A minibinder against the ThiamineS protein of Micrococcales

The binder covers a patch of the ThiamineS protein made of several strands, the edge of a helix and the loop that ends the chain. Phenylalanine, leucine and proline side chains lie exposed there, among arginines, serines and acidic residues. All structures and binding effects described here are computed, and none is measured.

The target sequence is MAELHTRTAPGGTAGVDGRDRAPRTVTVRYFAAAEEVTGRSEEELVVAGGTIRDLRAALLARYGDAMGAVVRTGSFLVDGVVETDDAAPLAGRVDVLPPFAGG

The starting binder, a helical protein of 77 residues, is QNPEYRKAKSLLSKEQRKKVSEYISTFFAYQAEARRKGADSKGSEERFAKSILKRMKKEVSPKAPELLKRYLESLIA

In silico complex, binder last:
């Protein structure tokens, strides 16, 4: 699990933005600073668009500037694998990793 | 296999062990990412481990923190 690296999805072709996408329900888990900001250990969110970028936007809309501080410097795991590409698709479970330094 | 982890597992059901294993994998992923970014991550790893123990208390067993605390601490050292 931790040995797998995120692969770049085939992309860079024509954009598909502007087409309606079915919302995706994801289980989002929060740890440490993220858990403090949300007051939750876990929740299910319905995320339009289906990418990490869409999730980041949804979290900011839901929790405000405090979440911005967390997600700007933190990372996400999608089904246990670190995702660094905001265009990467969401999957069934996403972990919000809190910032790594300074606490 | 780590003796603290082996001892903890012997006191858990199969279903509980699956949940523990998944949380330990999540901790490894956090640790690897923190260390790859070159941060002085010991403090944040400790806070993440605490967060994981709190979740396991609720989702695995009220005893999970006392069973797994030493193991998680050994991973940070």
């Amino acid at each position: 699990m931790a040995e797998l690296h995120t692969r770049t999805a085939p992309g860079g072709t024509a954009g598909v933005d502007g087409r309606d996408r079915a919302p995706r329900t994801v289980t989002v888990r929060y740890f440490a600073a993220a858990e403090e900001v949300t007051g939750r250990s876990e929740e299910e969110l319905v995320v339009a668009g289906g990418t990490i970028r869409d999730l980041r936007a949804a979290l900011l809309a839901r929790y405000g500037d405090a979440m911005g501080a967390v997600v700007r410097t933190g990372s996400f795991l999608v089904d246990g694998v670190v995702e660094t590409d905001d265009a990467a698709p969401l999957a069934g479970r996403v972990d919000v990793l809190p910032p790594f330094a300074g606490g | 296999q780590n003796p603290e982890y082996r001892k903890a597992k012997s006191l858990l059901s199969k279903e509980q062990r699956k949940k523990v294993s998944e949380y330990i994998s999540t901790f490894f992923a956090y640790q690897a990412e923190a260390r790859r970014k070159g941060a002085d991550s010991k403090g944040s790893e400790e806070r993440f481990a605490k967060s994981i123990l709190k979740r396991m208390k609720k989702e695995v067993s009220p005893k999970a923190p006392e069973l797994l605390k030493r193991y998680l601490e050994s991973l940070i050292a």

The binder meets this patch with its second and third helices and the loop between them. Each variant is made from the incumbent, the best design so far, and a change is kept only if predicted binding improves.

With arginine in place of the binder's Lys37, predicted binding holds steady against the starting design. This second-helix lysine hydrogen-bonds to the target's Ser75 and lies against its Phe100. Arginine does both and also reaches the target backbone at Thr73, but the binder's Glu33 loses its own bond to Ser75, which may offset the addition.

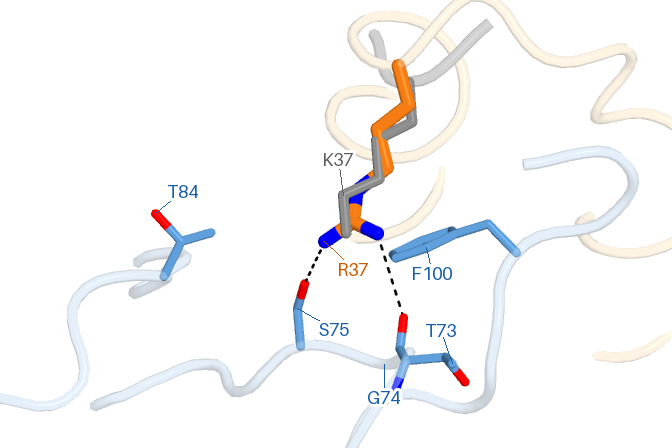
Binder Lys37 (gray) and its arginine replacement (orange) are shown with target Thr73, Ser75 and Phe100 (blue). Dashes in these pictures mark polar contacts in a single prediction; the text counts only contacts that most of the models share.

Isoleucine in place of the binder's Glu33 gives about the same predicted affinity. Both side chains reach from the second helix to the target's Val82 and Phe100. Isoleucine suits these nonpolar neighbors but gives up the hydrogen bond to target Ser75, plausibly an even trade.

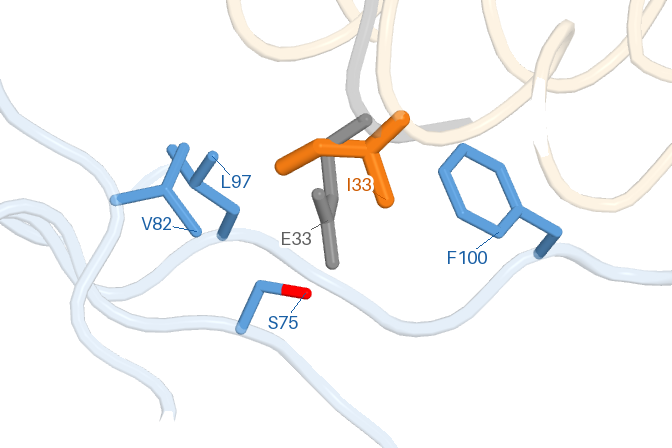
Isoleucine replaces binder Glu33 near target Ser75, Val82 and Phe100.

Against the incumbent, a variant with arginine in place of Lys54 is expected to bind about equally well. The lysine, on the third helix, only grazes the target's Glu35, whereas arginine forms a salt bridge with it. Such pairs often add little where water competes for the charges.

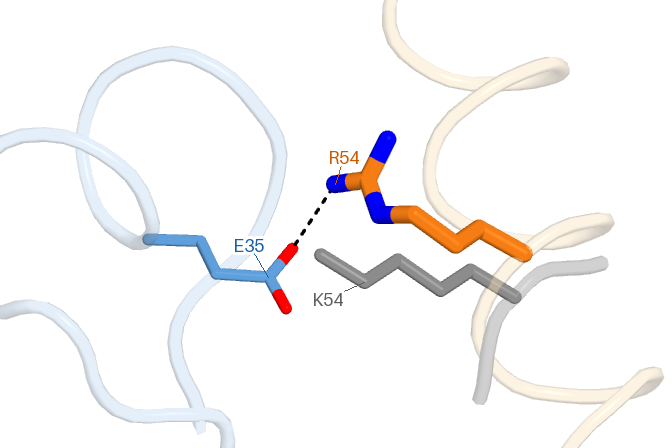
Arginine replaces binder Lys54 near target Glu35.

Histidine in place of the binder's Arg55 yields a tighter predicted binder. The third-helix arginine pairs with the target's Glu42 but also brings its positive charge close to target Arg29. Histidine gives up that salt bridge, stays against the target's Phe31 and Ser41, and exchanges a backbone hydrogen bond at target Ser41 for one at target Tyr30. Relief of repulsion by a smaller, mostly neutral side chain is a likely contributor. This variant becomes the incumbent.

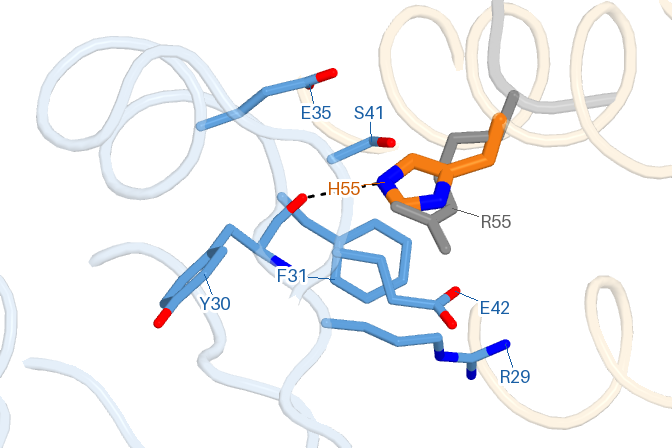
Histidine replaces binder Arg55 among target Arg29, Tyr30, Phe31, Ser41 and Glu42.

With glutamine in place of the binder's Tyr30, modelled binding is greatly diminished. The tyrosine projects from the second helix onto the target's Leu97, Pro98 and Phe100. Glutamine loses touch with the proline, as does the binder's Phe48, suggesting that a flexible amide fills this space poorly.

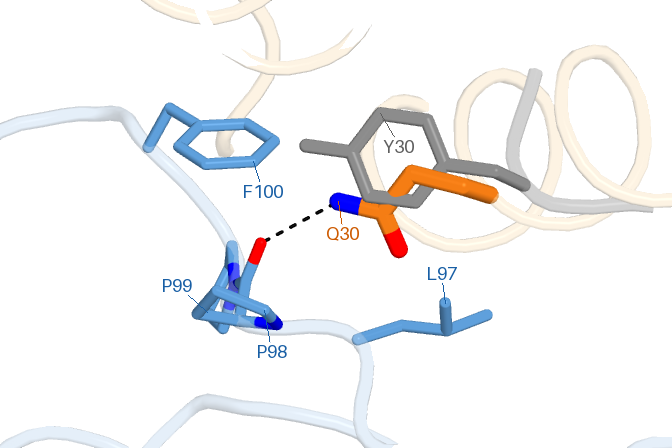
Glutamine replaces binder Tyr30 near target Leu97, Pro98 and Phe100.

Leucine in place of the binder's Ala39 appears detrimental to predicted binding. From the connecting loop, leucine rests on the target's Phe100, which alanine scarcely reaches. Elsewhere, the binder's Glu22 loses its salt bridge to target Arg29. The added bulk may shift how the binder sits, though the local contact does not explain the loss.

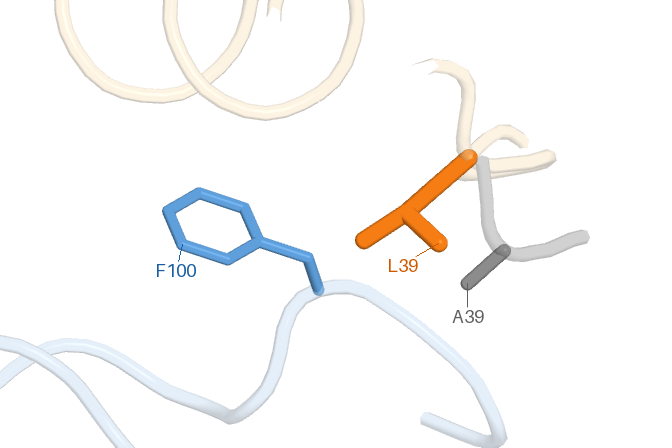
Leucine replaces binder Ala39 beside target Phe100.

With leucine in place of the binder's Tyr30, computed binding deteriorates sharply. Like glutamine, leucine retains the target's Leu97 and Phe100 but misses Pro98. Hydrophobic character alone seems insufficient here.

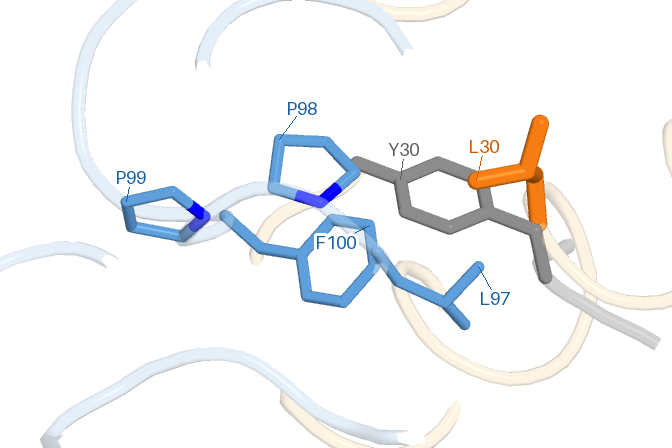
Leucine replaces binder Tyr30 near target Leu97, Pro98 and Phe100.

Methionine in place of the binder's Tyr30 brings a large loss of predicted affinity. It keeps the target's Leu97 and finds Phe31, but leaves both Pro98 and Phe100. A slender chain apparently cannot cover the target's terminal loop as the flat ring does.

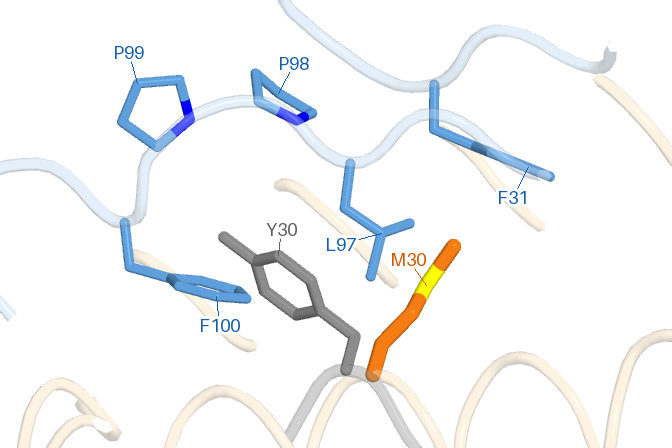
Methionine replaces binder Tyr30 near target Phe31, Leu97, Pro98 and Phe100.

Compared with the incumbent, a variant with aspartate in place of Glu22 is predicted to bind about as well. Either acid, on the second helix, forms salt bridges with the target's Arg29 and Arg93. The shorter reach seems acceptable while the charge remains.

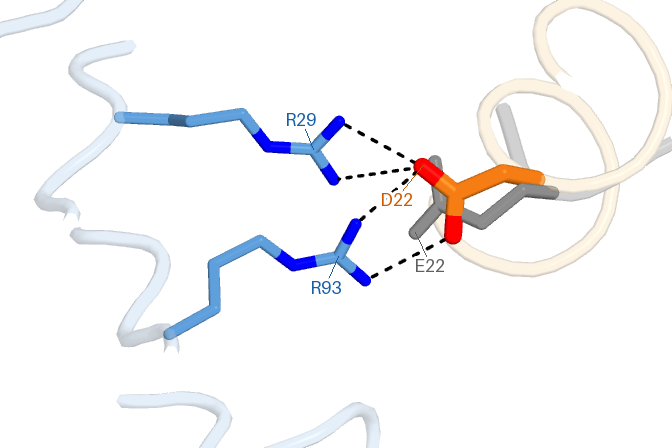
Aspartate replaces binder Glu22 beside target Arg29 and Arg93.

Alanine in place of the binder's Ser44 produces a design modelled to bind about as tightly as the incumbent. The third-helix serine touches the target's Phe100 and hydrogen-bonds to its backbone, while alanine only brushes that loop. The hydroxyl therefore seems dispensable.

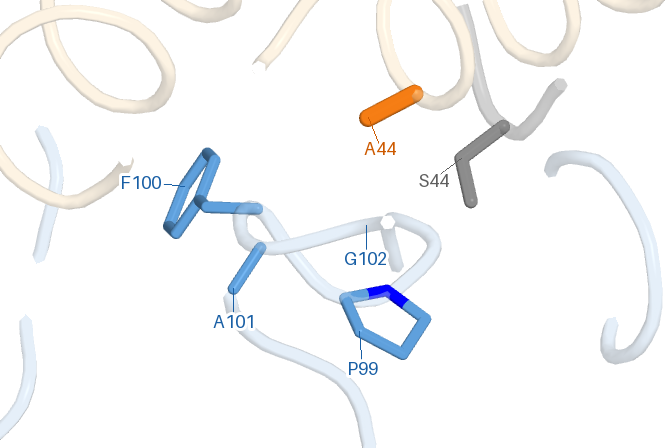
Alanine replaces binder Ser44 near target Pro99, Phe100 and Ala101.

With tyrosine in place of the binder's Glu22, predicted binding is diminished. The ring lies against the target's Arg29 and Arg93, but both salt bridges are gone. Neutral contact apparently does not repay the lost charge pairing.

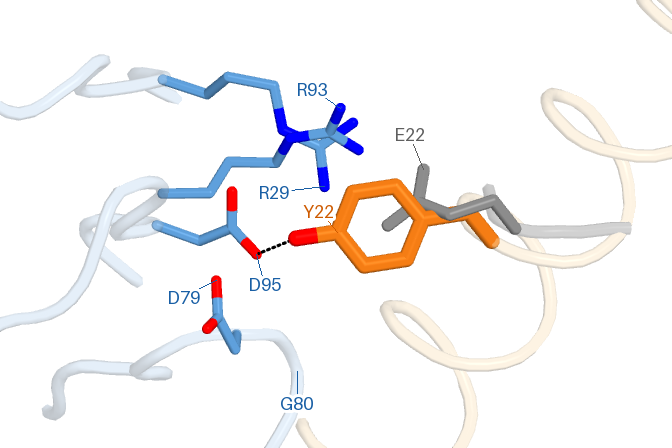
Tyrosine replaces binder Glu22 near target Arg29, Arg93 and Asp95.

Glycine in place of the binder's Glu22 appears harmful to computed binding. With no side chain, the position has no lasting contact with the target, and the salt bridges again disappear. Glycine may also loosen the helix.

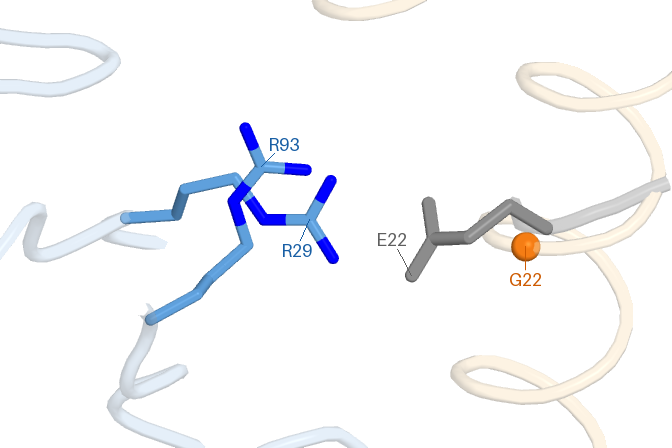
Glycine replaces binder Glu22 near target Arg29 and Arg93.

With arginine in place of the binder's Glu22, predicted binding deteriorates. A positive charge now sits near the target's Arg93, turning attraction into likely repulsion. Together, the variants at this position point to a preference for negative charge, even with the target's Asp95 nearby.

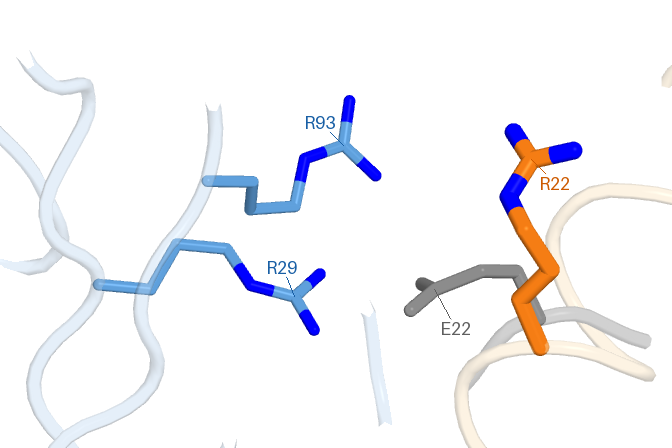
Arginine replaces binder Glu22 near target Arg29 and Arg93.

Tryptophan in place of the binder's Tyr30 gives a steep fall in predicted affinity. It keeps the target's Leu97, Pro98 and Phe100 and even hydrogen-bonds to the Pro98 backbone, so its own contacts do not explain the result. The binder's Glu22 loses its bridge to target Arg29, hinting that the larger ring is accommodated at a cost elsewhere.

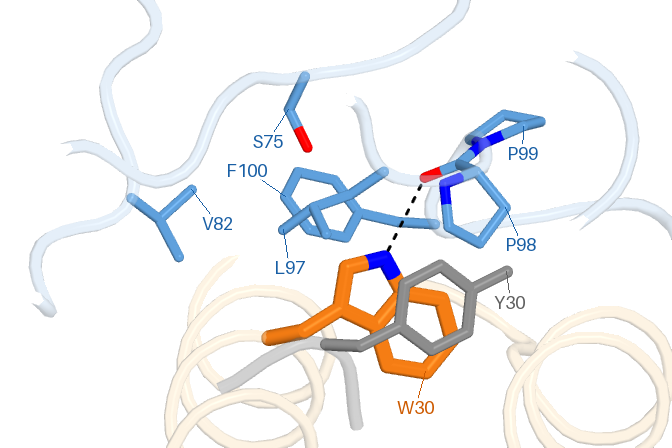
Tryptophan replaces binder Tyr30 near target Leu97, Pro98 and Phe100.

Against the incumbent, which now carries His55, a variant with isoleucine in place of Glu33 is predicted to bind better. Here the glutamate lies against the target's Val82 and Phe100 without its earlier hydrogen bond to target Ser75. Isoleucine can thus supply a nonpolar surface without sacrificing that bond, which may explain why a previously neutral change now helps. The binder's Ala39 and Ser41 also settle against Phe100, and its Tyr30 gains a hydrogen bond to the target's Pro98 backbone, although some polar contacts elsewhere lapse. The new incumbent carries both Ile33 and His55.

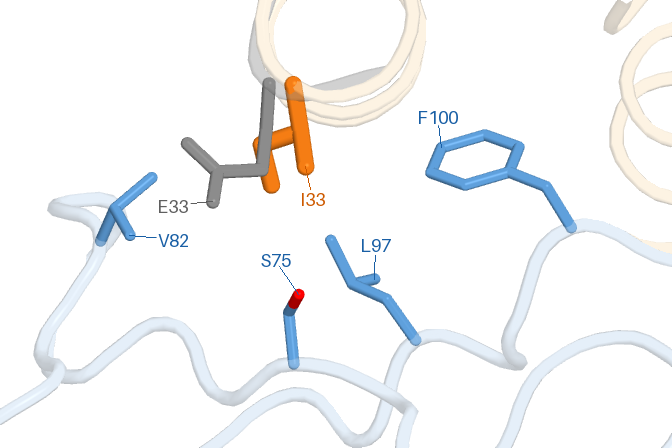
Isoleucine replaces binder Glu33 near target Ser75, Val82, Leu97 and Phe100.

Glutamate in place of the binder's Ile52 makes a far looser predicted binder. Either residue reaches from the third helix to the target's Phe31, so the difference probably lies in chemistry: a carboxylate held against a nonpolar ring sheds water without gaining a charged partner.

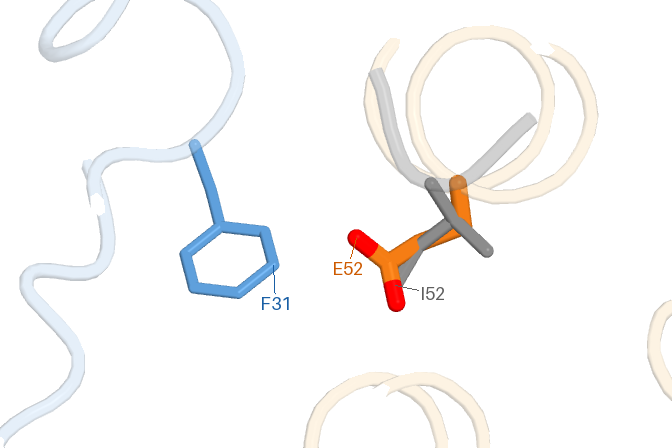
Glutamate replaces binder Ile52 beside target Phe31.

With asparagine in place of the binder's Tyr30, expected binding is severely diminished. In this incumbent the tyrosine touches the target's Leu97, Pro98 and Phe100 and hydrogen-bonds to the backbone at Pro98 and Pro99. Asparagine keeps only Leu97, and the binder's Ser41 and Ser44 also lose their hold on Phe100. The short amide seems unable to span the site.

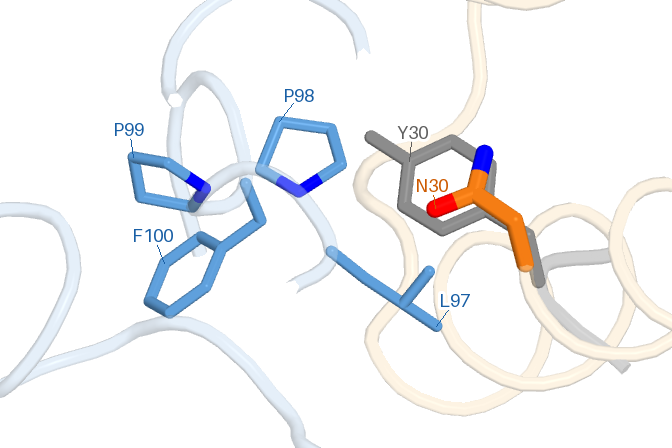
Asparagine replaces binder Tyr30 near target Leu97, Pro98, Pro99 and Phe100.

The best design has isoleucine in place of Glu33 and histidine in place of Arg55. It is predicted to bind far better than the starting design, and its interface is modelled with confidence.

Its sequence is QNPEYRKAKSLLSKEQRKKVSEYISTFFAYQAIARRKGADSKGSEERFAKSILKHMKKEVSPKAPELLKRYLESLIA

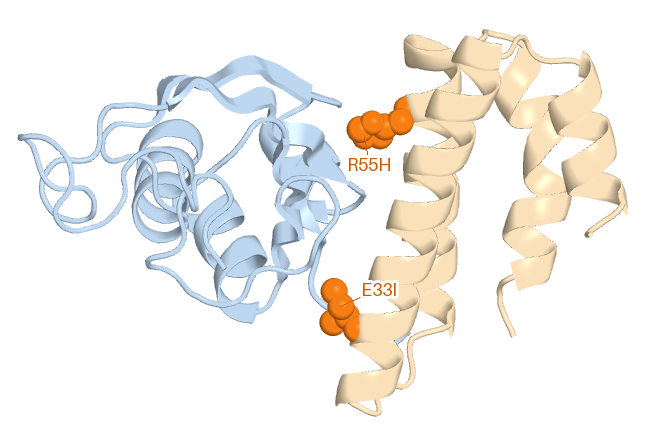
The final complex shows the target in pale blue and the binder in pale orange, with Ile33 and His55 as orange spheres.

The predictions favor a binder that fits closely around the target's Phe31 and its stretch from Leu97 to Phe100. Binder position 30 calls for tyrosine, apparently for its particular size, shape and hydroxyl, since glutamine, asparagine, leucine, methionine and tryptophan all fare far worse. Nonpolar isoleucine suits binder position 52, against target Phe31, and also position 33, against target Val82 and Phe100, at least when His55 is present. Near the target's arginines, the preference is for an acid of either length at binder position 22 and for histidine over arginine at 55.

The same predictions argue against an acid at binder position 52, a neutral or positive residue at 22, and leucine's bulk at 39. Extra polar contacts from arginine at 37 or 54 bring no evident predicted gain, and the hydroxyl at 44 can be spared.